Side chains at the interface of an antibody and a DtxR-type domain

The antibody fragment in this study covered a surface made of helices, short strands and connecting loops, where acidic and basic side chains lay among a few nonpolar ones. That surface belonged to an HTH (helix-turn-helix) DtxR-type domain-containing protein from Nitrososphaerota. All structures and outcomes were computed, so statements about binding describe the predicted quality of an interface and rest on no experiment.

The target sequence was MDILKEEALFVGTAEAEHVEMYLKAIWHIRERGEDVKISTIAKMLNIRKPSVFQMLKKLNAKDLVEYNKAGVTLTEEGEKIGSSMMRNSRLLGNLDG

The starting heavy and light variable domains were VH: QVQLVQSGAEVKKPGASVKVSCKASGYTFTDYYMHWVRQAPGQRLEWMGDIEPDFVLIGYNQKFKGRVTITRDTSASTAYMELSSLRSEDTAVYYCARQDSAAPASWGQGTLVTVSS VL: DIVMTQSPLSLPVTPGEPASISCRSRQSLLYRNGYNALAWYLQKPGQSPQLLIYKVSNRFSGVPDRFSGSGSGTDFTLKISRVEAEDVGVYYCFQLVDIESTFGGGTKLEIK

Residues are numbered sequentially along each chain, not by an antibody numbering scheme, and binder residues are marked heavy or light. At the start, heavy Asp31 and Asp54 formed salt bridges with target Lys49, while heavy Phe55 lay against target Ile38, Lys49, Pro50 and Phe53. Both chains met target Lys69, and the first light-chain binding loop, CDR-L1, reached the region around target Glu66. Each trial altered the best design so far and was compared with it.

The first trial changed light aspartate 98 to tyrosine, and predicted binding became much weaker. The aspartate, in CDR-L3, had only grazed target Lys69, yet with tyrosine the complex could not be modelled reliably. So faint a contact did not explain the loss, although a negative charge near the lysine, or the shape of the loop, may have mattered. The starting design was kept.

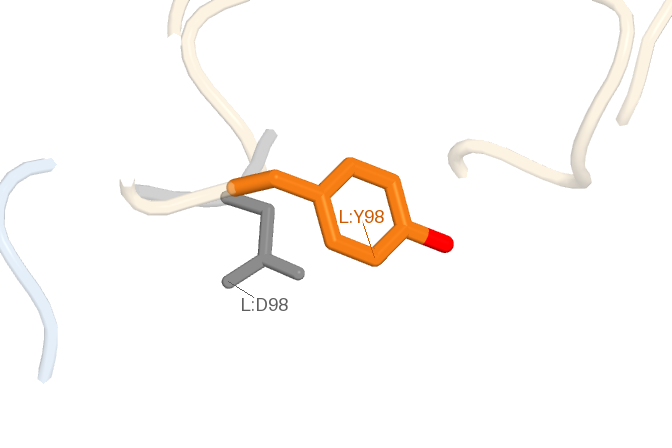
Light aspartate 98 to tyrosine, with the old side chain gray and the new one orange; target residues, blue in the close-ups, were too distant to be drawn here. Each close-up shows one of several predicted models, with close polar atoms joined by dashes; the text counts only contacts that most of the models share.

Changing heavy serine 101 to isoleucine in the second trial left predicted binding about the same. This CDR-H3 serine had hydrogen bonded to Asp35 in a target loop. Isoleucine has no hydroxyl, but it bonded to Asp35 through its backbone, while heavy Asp100 came close to the like charge of that residue. The exchange brought no net benefit and was not adopted.

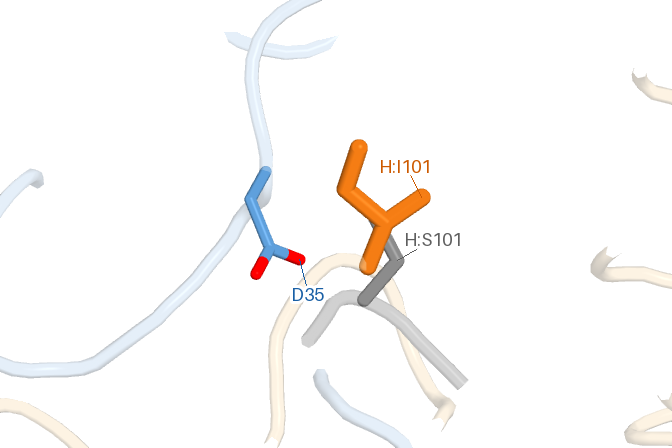
Heavy serine 101 to isoleucine, beside target Asp35.

The third trial changed heavy serine 101 to histidine, which gave much stronger predicted binding. Histidine made the same kind of backbone hydrogen bond as isoleucine, and heavy Asp100 was again near target Asp35, but the histidine also rested against Asp35. A flat, polar ring probably suited this acidic neighbor better than a branched hydrocarbon did. Elsewhere, light Asn33 gained contact with target Thr73, and light Arg32 lost a hydrogen bond to the backbone of target Val65. This became the best design so far.

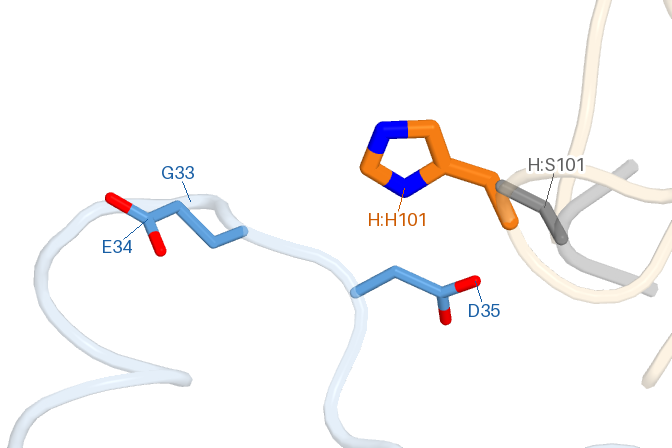
Heavy serine 101 to histidine, with target Gly33, Glu34 and Asp35.

In the fourth trial, heavy alanine 102 to leucine weakened predicted binding. The larger CDR-H3 side chain kept the contact with target Ala70 and extended to Asp35, and light Lys55 gained a salt bridge to Asp35. However, heavy Tyr32 lost its packing with target Lys37, and light Tyr31 its packing with target Glu66 and Asn68. In this setting, the added bulk may have shifted the fit at their expense. Alanine was retained.

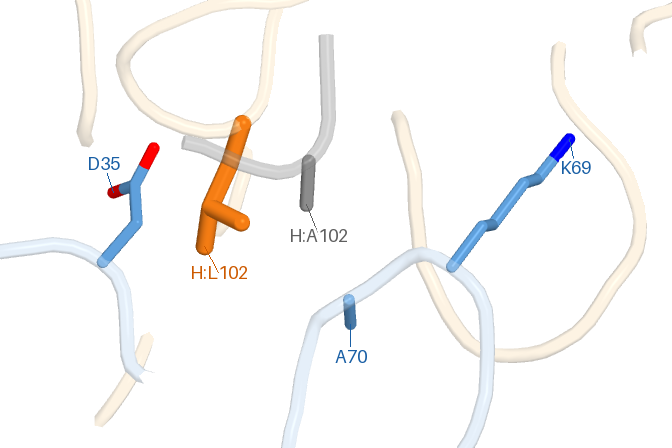
Heavy alanine 102 to leucine, with target Asp35, Lys69 and Ala70.

The fifth trial, heavy glutamate 52 to aspartate, made no appreciable difference to predicted binding. The substitution shortened a CDR-H2 side chain while preserving its charge, and neither version held a consistent contact with the target. A backbone hydrogen bond appeared between heavy Asp31 and target Lys37, but the variant was not taken forward.

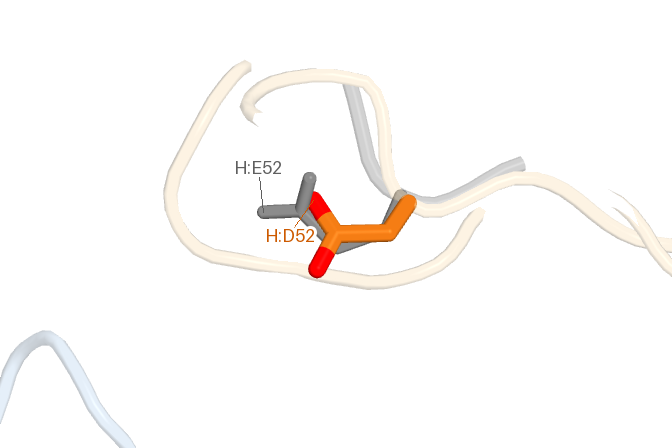
Heavy glutamate 52 to aspartate, with no target residue near enough to draw.

Predicted binding was weaker after the sixth trial changed heavy tyrosine 33 to tryptophan. Both rings, in CDR-H1, lay against target Lys69, whose long hydrocarbon stem offers a good surface for an aromatic side chain. The larger ring found no additional partner here. Gains elsewhere, including a salt bridge from light Lys55 to target Asp35, accompanied lost packing at target Ser39 and Thr73, so the contacts gave no clear cause. Tyrosine stayed.

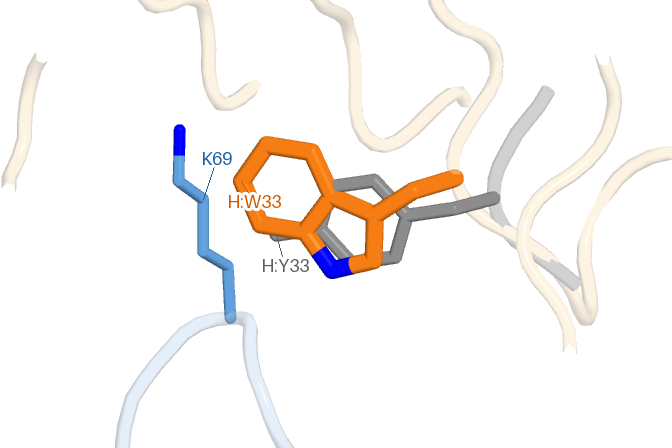
Heavy tyrosine 33 to tryptophan, against target Lys69.

The seventh trial changed heavy leucine 57 to aspartate and also weakened predicted binding. The CDR-H2 leucine had touched Phe53 on a target helix, whereas aspartate had no lasting partner. A carboxylate favors water or a positive charge, so it was probably a poor neighbor for this nonpolar ring. The substitution was discarded.

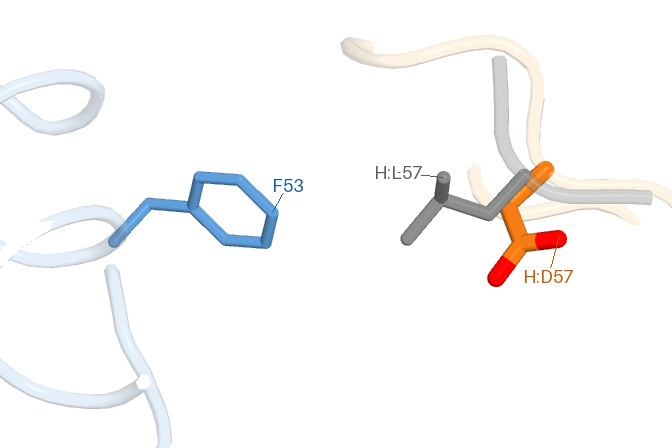
Heavy leucine 57 to aspartate, near target Phe53.

The eighth trial combined heavy histidine 101 to serine, light tyrosine 31 to glycine, light tyrosine 35 to arginine and light valine 97 to tyrosine, and predicted binding was far weaker. Light Tyr31 had lain against target Glu66 and Asn68 and hydrogen bonded to the latter, while light Tyr35 had covered target Ala70 and Thr73. Their replacements only brushed the target, as did heavy Ser101, and light position 97 made no regular contact in either form. Heavy Asp31 also lost its salt bridge to target Lys49. Reversing the histidine substitution probably contributed, but the loss could not be divided among the changes, and none was kept.

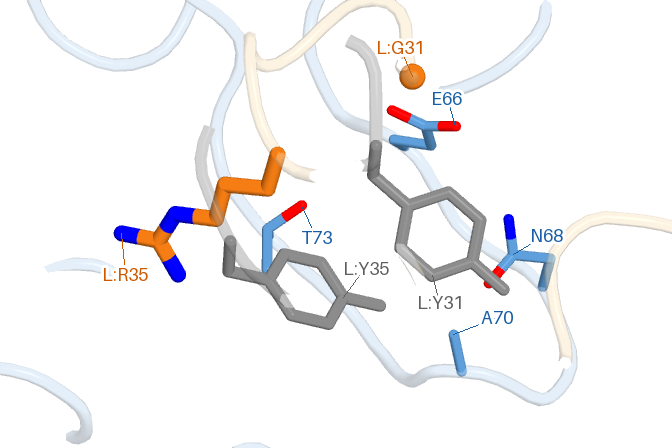
Light tyrosine 31 to glycine and light tyrosine 35 to arginine, with target Glu66, Asn68, Ala70 and Thr73.

With heavy aspartate 54 to glutamate, the ninth trial strengthened predicted binding. The CDR-H2 salt bridge to target Lys49 survived, and the longer side chain now lay along the lysine as well. The extra methylene group probably allowed close packing without sacrificing the charge pair. Light Asn33 meanwhile traded its contact with target Thr73 for a hydrogen bond to the backbone of target Leu74. The design carrying heavy Glu54 and His101 became the best so far.

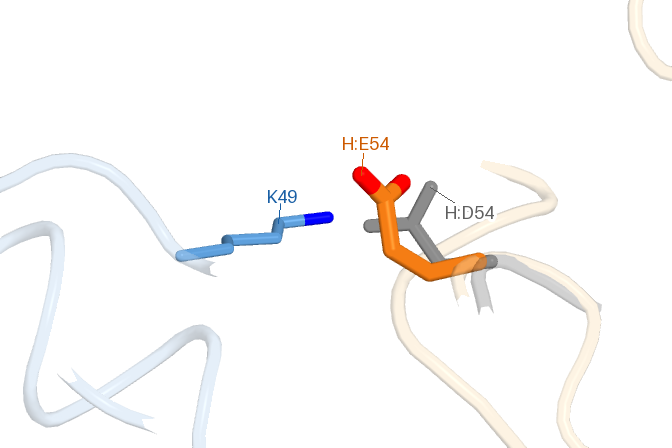
Heavy aspartate 54 to glutamate, beside target Lys49.

The tenth trial changed heavy aspartate 31 to glutamine, heavy tyrosine 32 to asparagine, heavy tyrosine 33 to leucine and heavy aspartate 100 to leucine, whereupon predicted binding weakened sharply. No dependable arrangement of the complex emerged. The original CDR-H1 residues had supplied a salt bridge to target Lys49 and aromatic contacts with target Lys37 and Lys69. Removing the like charge near target Asp35 might have seemed helpful, but any benefit was hidden within the combined change. The set was rejected.

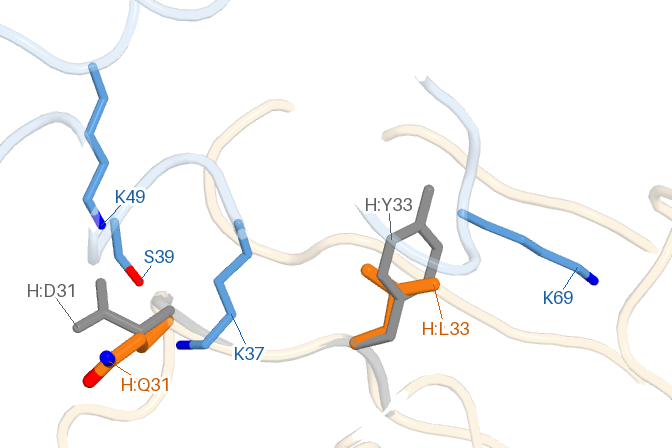
Heavy aspartate 31 to glutamine and heavy tyrosine 33 to leucine, laid onto the earlier design's pose with target Lys37, Ser39, Lys49 and Lys69.

Heavy tyrosine 33 to valine, in the eleventh trial, gave much weaker predicted binding. The packing against target Lys69 disappeared, and nothing replaced it. Tryptophan had preserved that contact at a smaller cost, which suggested that the position needed the reach of a ring and that nonpolar character alone was insufficient. Tyrosine was again retained.

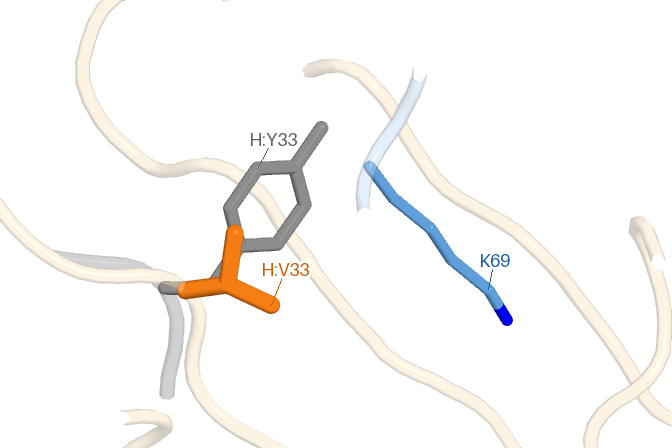
Heavy tyrosine 33 to valine, near target Lys69.

The twelfth trial changed heavy leucine 57 to valine, and the modelled binding was weaker. By this stage the leucine made only marginal contact with target Phe53, while valine packed against it, so the contacts did not account for the result. Valine branches nearer the backbone and may have suited the loop less well. Leucine remained.

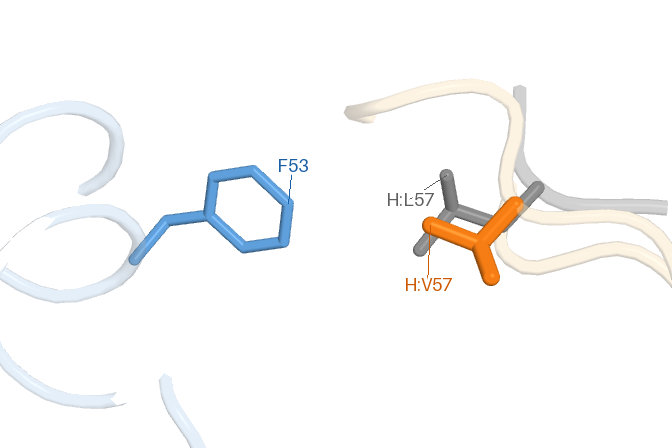
Heavy leucine 57 to valine, beside target Phe53.

In the thirteenth trial, heavy aspartate 31 to glutamate weakened predicted binding. Glutamate kept the contact with target Ser39 and the salt bridge to target Lys49, but the backbone hydrogen bond to target Lys37 was lost, as was the salt bridge from heavy Glu54 to Lys49. The longer acid may have competed with Glu54 for the lysine. Thus the lengthening favored at heavy position 54 did not transfer to this site, and aspartate was kept.

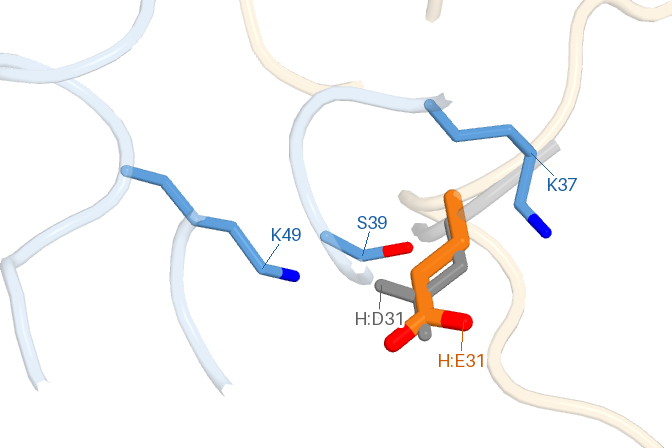
Heavy aspartate 31 to glutamate, with target Lys37, Ser39 and Lys49.

The fourteenth trial changed heavy aspartate 31 to serine, leaving predicted binding far weaker. The small, neutral side chain hardly reached target Lys37, Ser39 or Lys49, and heavy His101 lost its packing with target Asp35. Taken with the glutamate result, this suggested that charge mattered most at this position and that length refined the fit. Serine was not adopted.

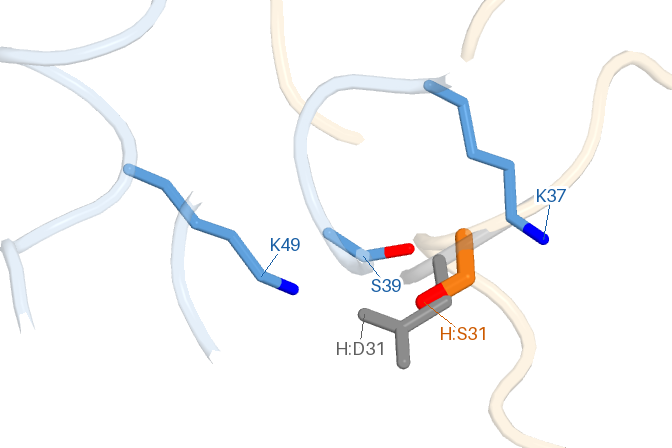
Heavy aspartate 31 to serine, with target Lys37, Ser39 and Lys49.

The fifteenth trial joined heavy tyrosine 33 to tryptophan, heavy glutamate 52 to aspartate, heavy alanine 102 to leucine and light asparagine 33 to proline, and predicted binding was stronger. Heavy Trp33 now lay against target Tyr67, Asn68 and Lys69. It and heavy Asp52 both hydrogen bonded to Tyr67, and Asp52 and heavy Leu57 also pressed against this strand residue. Heavy Leu102 covered target Asp35 and Ala70, although heavy His101 lost its packing with Asp35. Light Pro33 gave up the asparagine's contacts with target Leu74 and Thr75.

Tried singly on an earlier design, the three heavy substitutions had been neutral or unfavorable. The shorter acid may have made room for tryptophan to engage target Tyr67, but heavy Glu54 was now present too, and the proline was never tested alone. No single substitution could take the credit, and all four were carried forward.

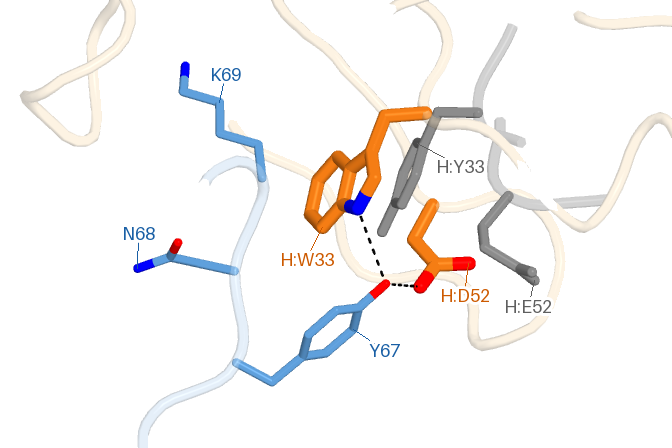
Heavy tyrosine 33 to tryptophan and heavy glutamate 52 to aspartate, with target Tyr67, Asn68 and Lys69.

Changing heavy phenylalanine 55 to methionine in the sixteenth trial made predicted binding much weaker. The CDR-H2 ring had nestled among target Ile38, Lys49, Pro50 and Phe53, whereas methionine reached only Phe53. A slender, flexible side chain apparently could not cover this helical patch as a broad ring did. Phenylalanine was kept.

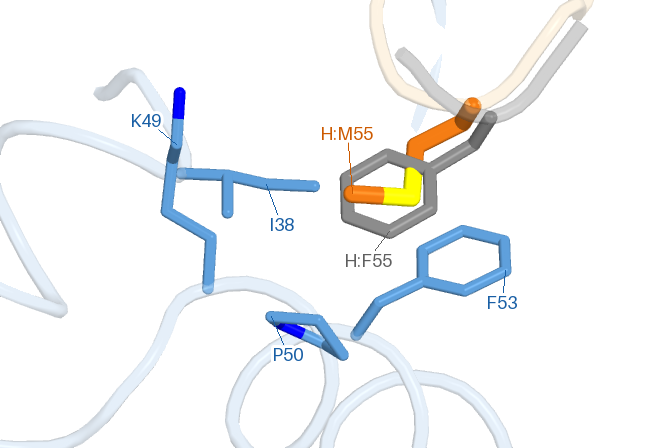
Heavy phenylalanine 55 to methionine, with target Ile38, Lys49, Pro50 and Phe53.

The seventeenth trial, heavy tyrosine 32 to tryptophan, left predicted binding essentially unchanged. The tyrosine's hydrogen bond to target Lys37 gave way to a glancing contact, and light Arg32 lost its packing with target Thr75. These interactions appeared to contribute little, but tryptophan offered no advantage and was not retained.

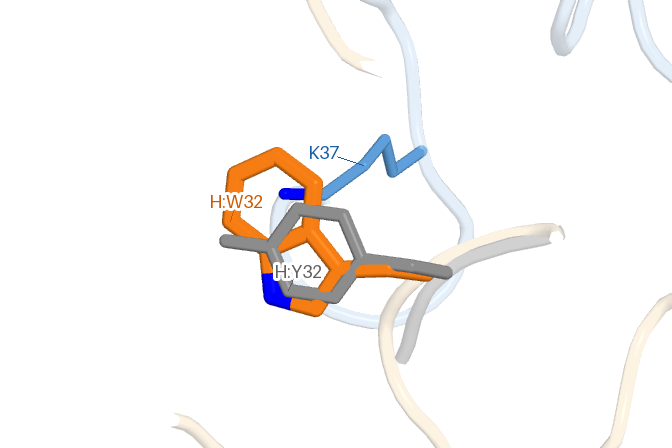
Heavy tyrosine 32 to tryptophan, near target Lys37.

The best design overall came from the fifteenth trial. It carried heavy Trp33, Asp52, Glu54, His101 and Leu102 together with light Pro33. Its interface was modelled with confidence, and its predicted binding was much stronger than that of the starting design.

Its sequences were VH: QVQLVQSGAEVKKPGASVKVSCKASGYTFTDYWMHWVRQAPGQRLEWMGDIDPEFVLIGYNQKFKGRVTITRDTSASTAYMELSSLRSEDTAVYYCARQDHLAPASWGQGTLVTVSS VL: DIVMTQSPLSLPVTPGEPASISCRSRQSLLYRPGYNALAWYLQKPGQSPQLLIYKVSNRFSGVPDRFSGSGSGTDFTLKISRVEAEDVGVYYCFQLVDIESTFGGGTKLEIK

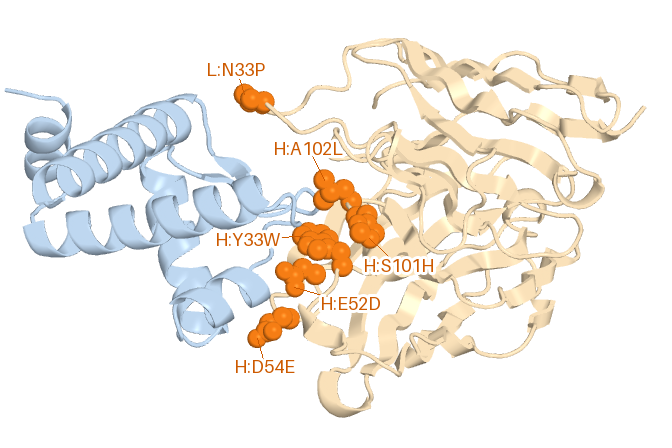
The final complex, with the target pale blue, the binder pale orange and the side chains that differ from the start shown as orange spheres.

The predictions favored a binder that met the target's lysines with both charge and packing. Target Lys49 was best served by a short acid at heavy position 31 and a longer one at heavy 54, with phenylalanine at heavy 55 covering the adjoining nonpolar patch and leucine at heavy 57. Target Lys69 was held by heavy Asp50, an aromatic ring at heavy 33, and hydrogen bonds from heavy Gln99 and light Ile99 and Ser101. Histidine at heavy 101 suited target Asp35, while light Tyr31, Arg32 and Tyr35 covered the stretch from target Glu66 to Thr75. Tryptophan at heavy 33 and leucine at heavy 102 were favored only in the combination that engaged target Tyr67. The predictions argued against losing the rings at heavy 33 and 55, neutralizing or lengthening heavy Asp31, putting aspartate or valine at heavy 57, and replacing light Asp98 with tyrosine.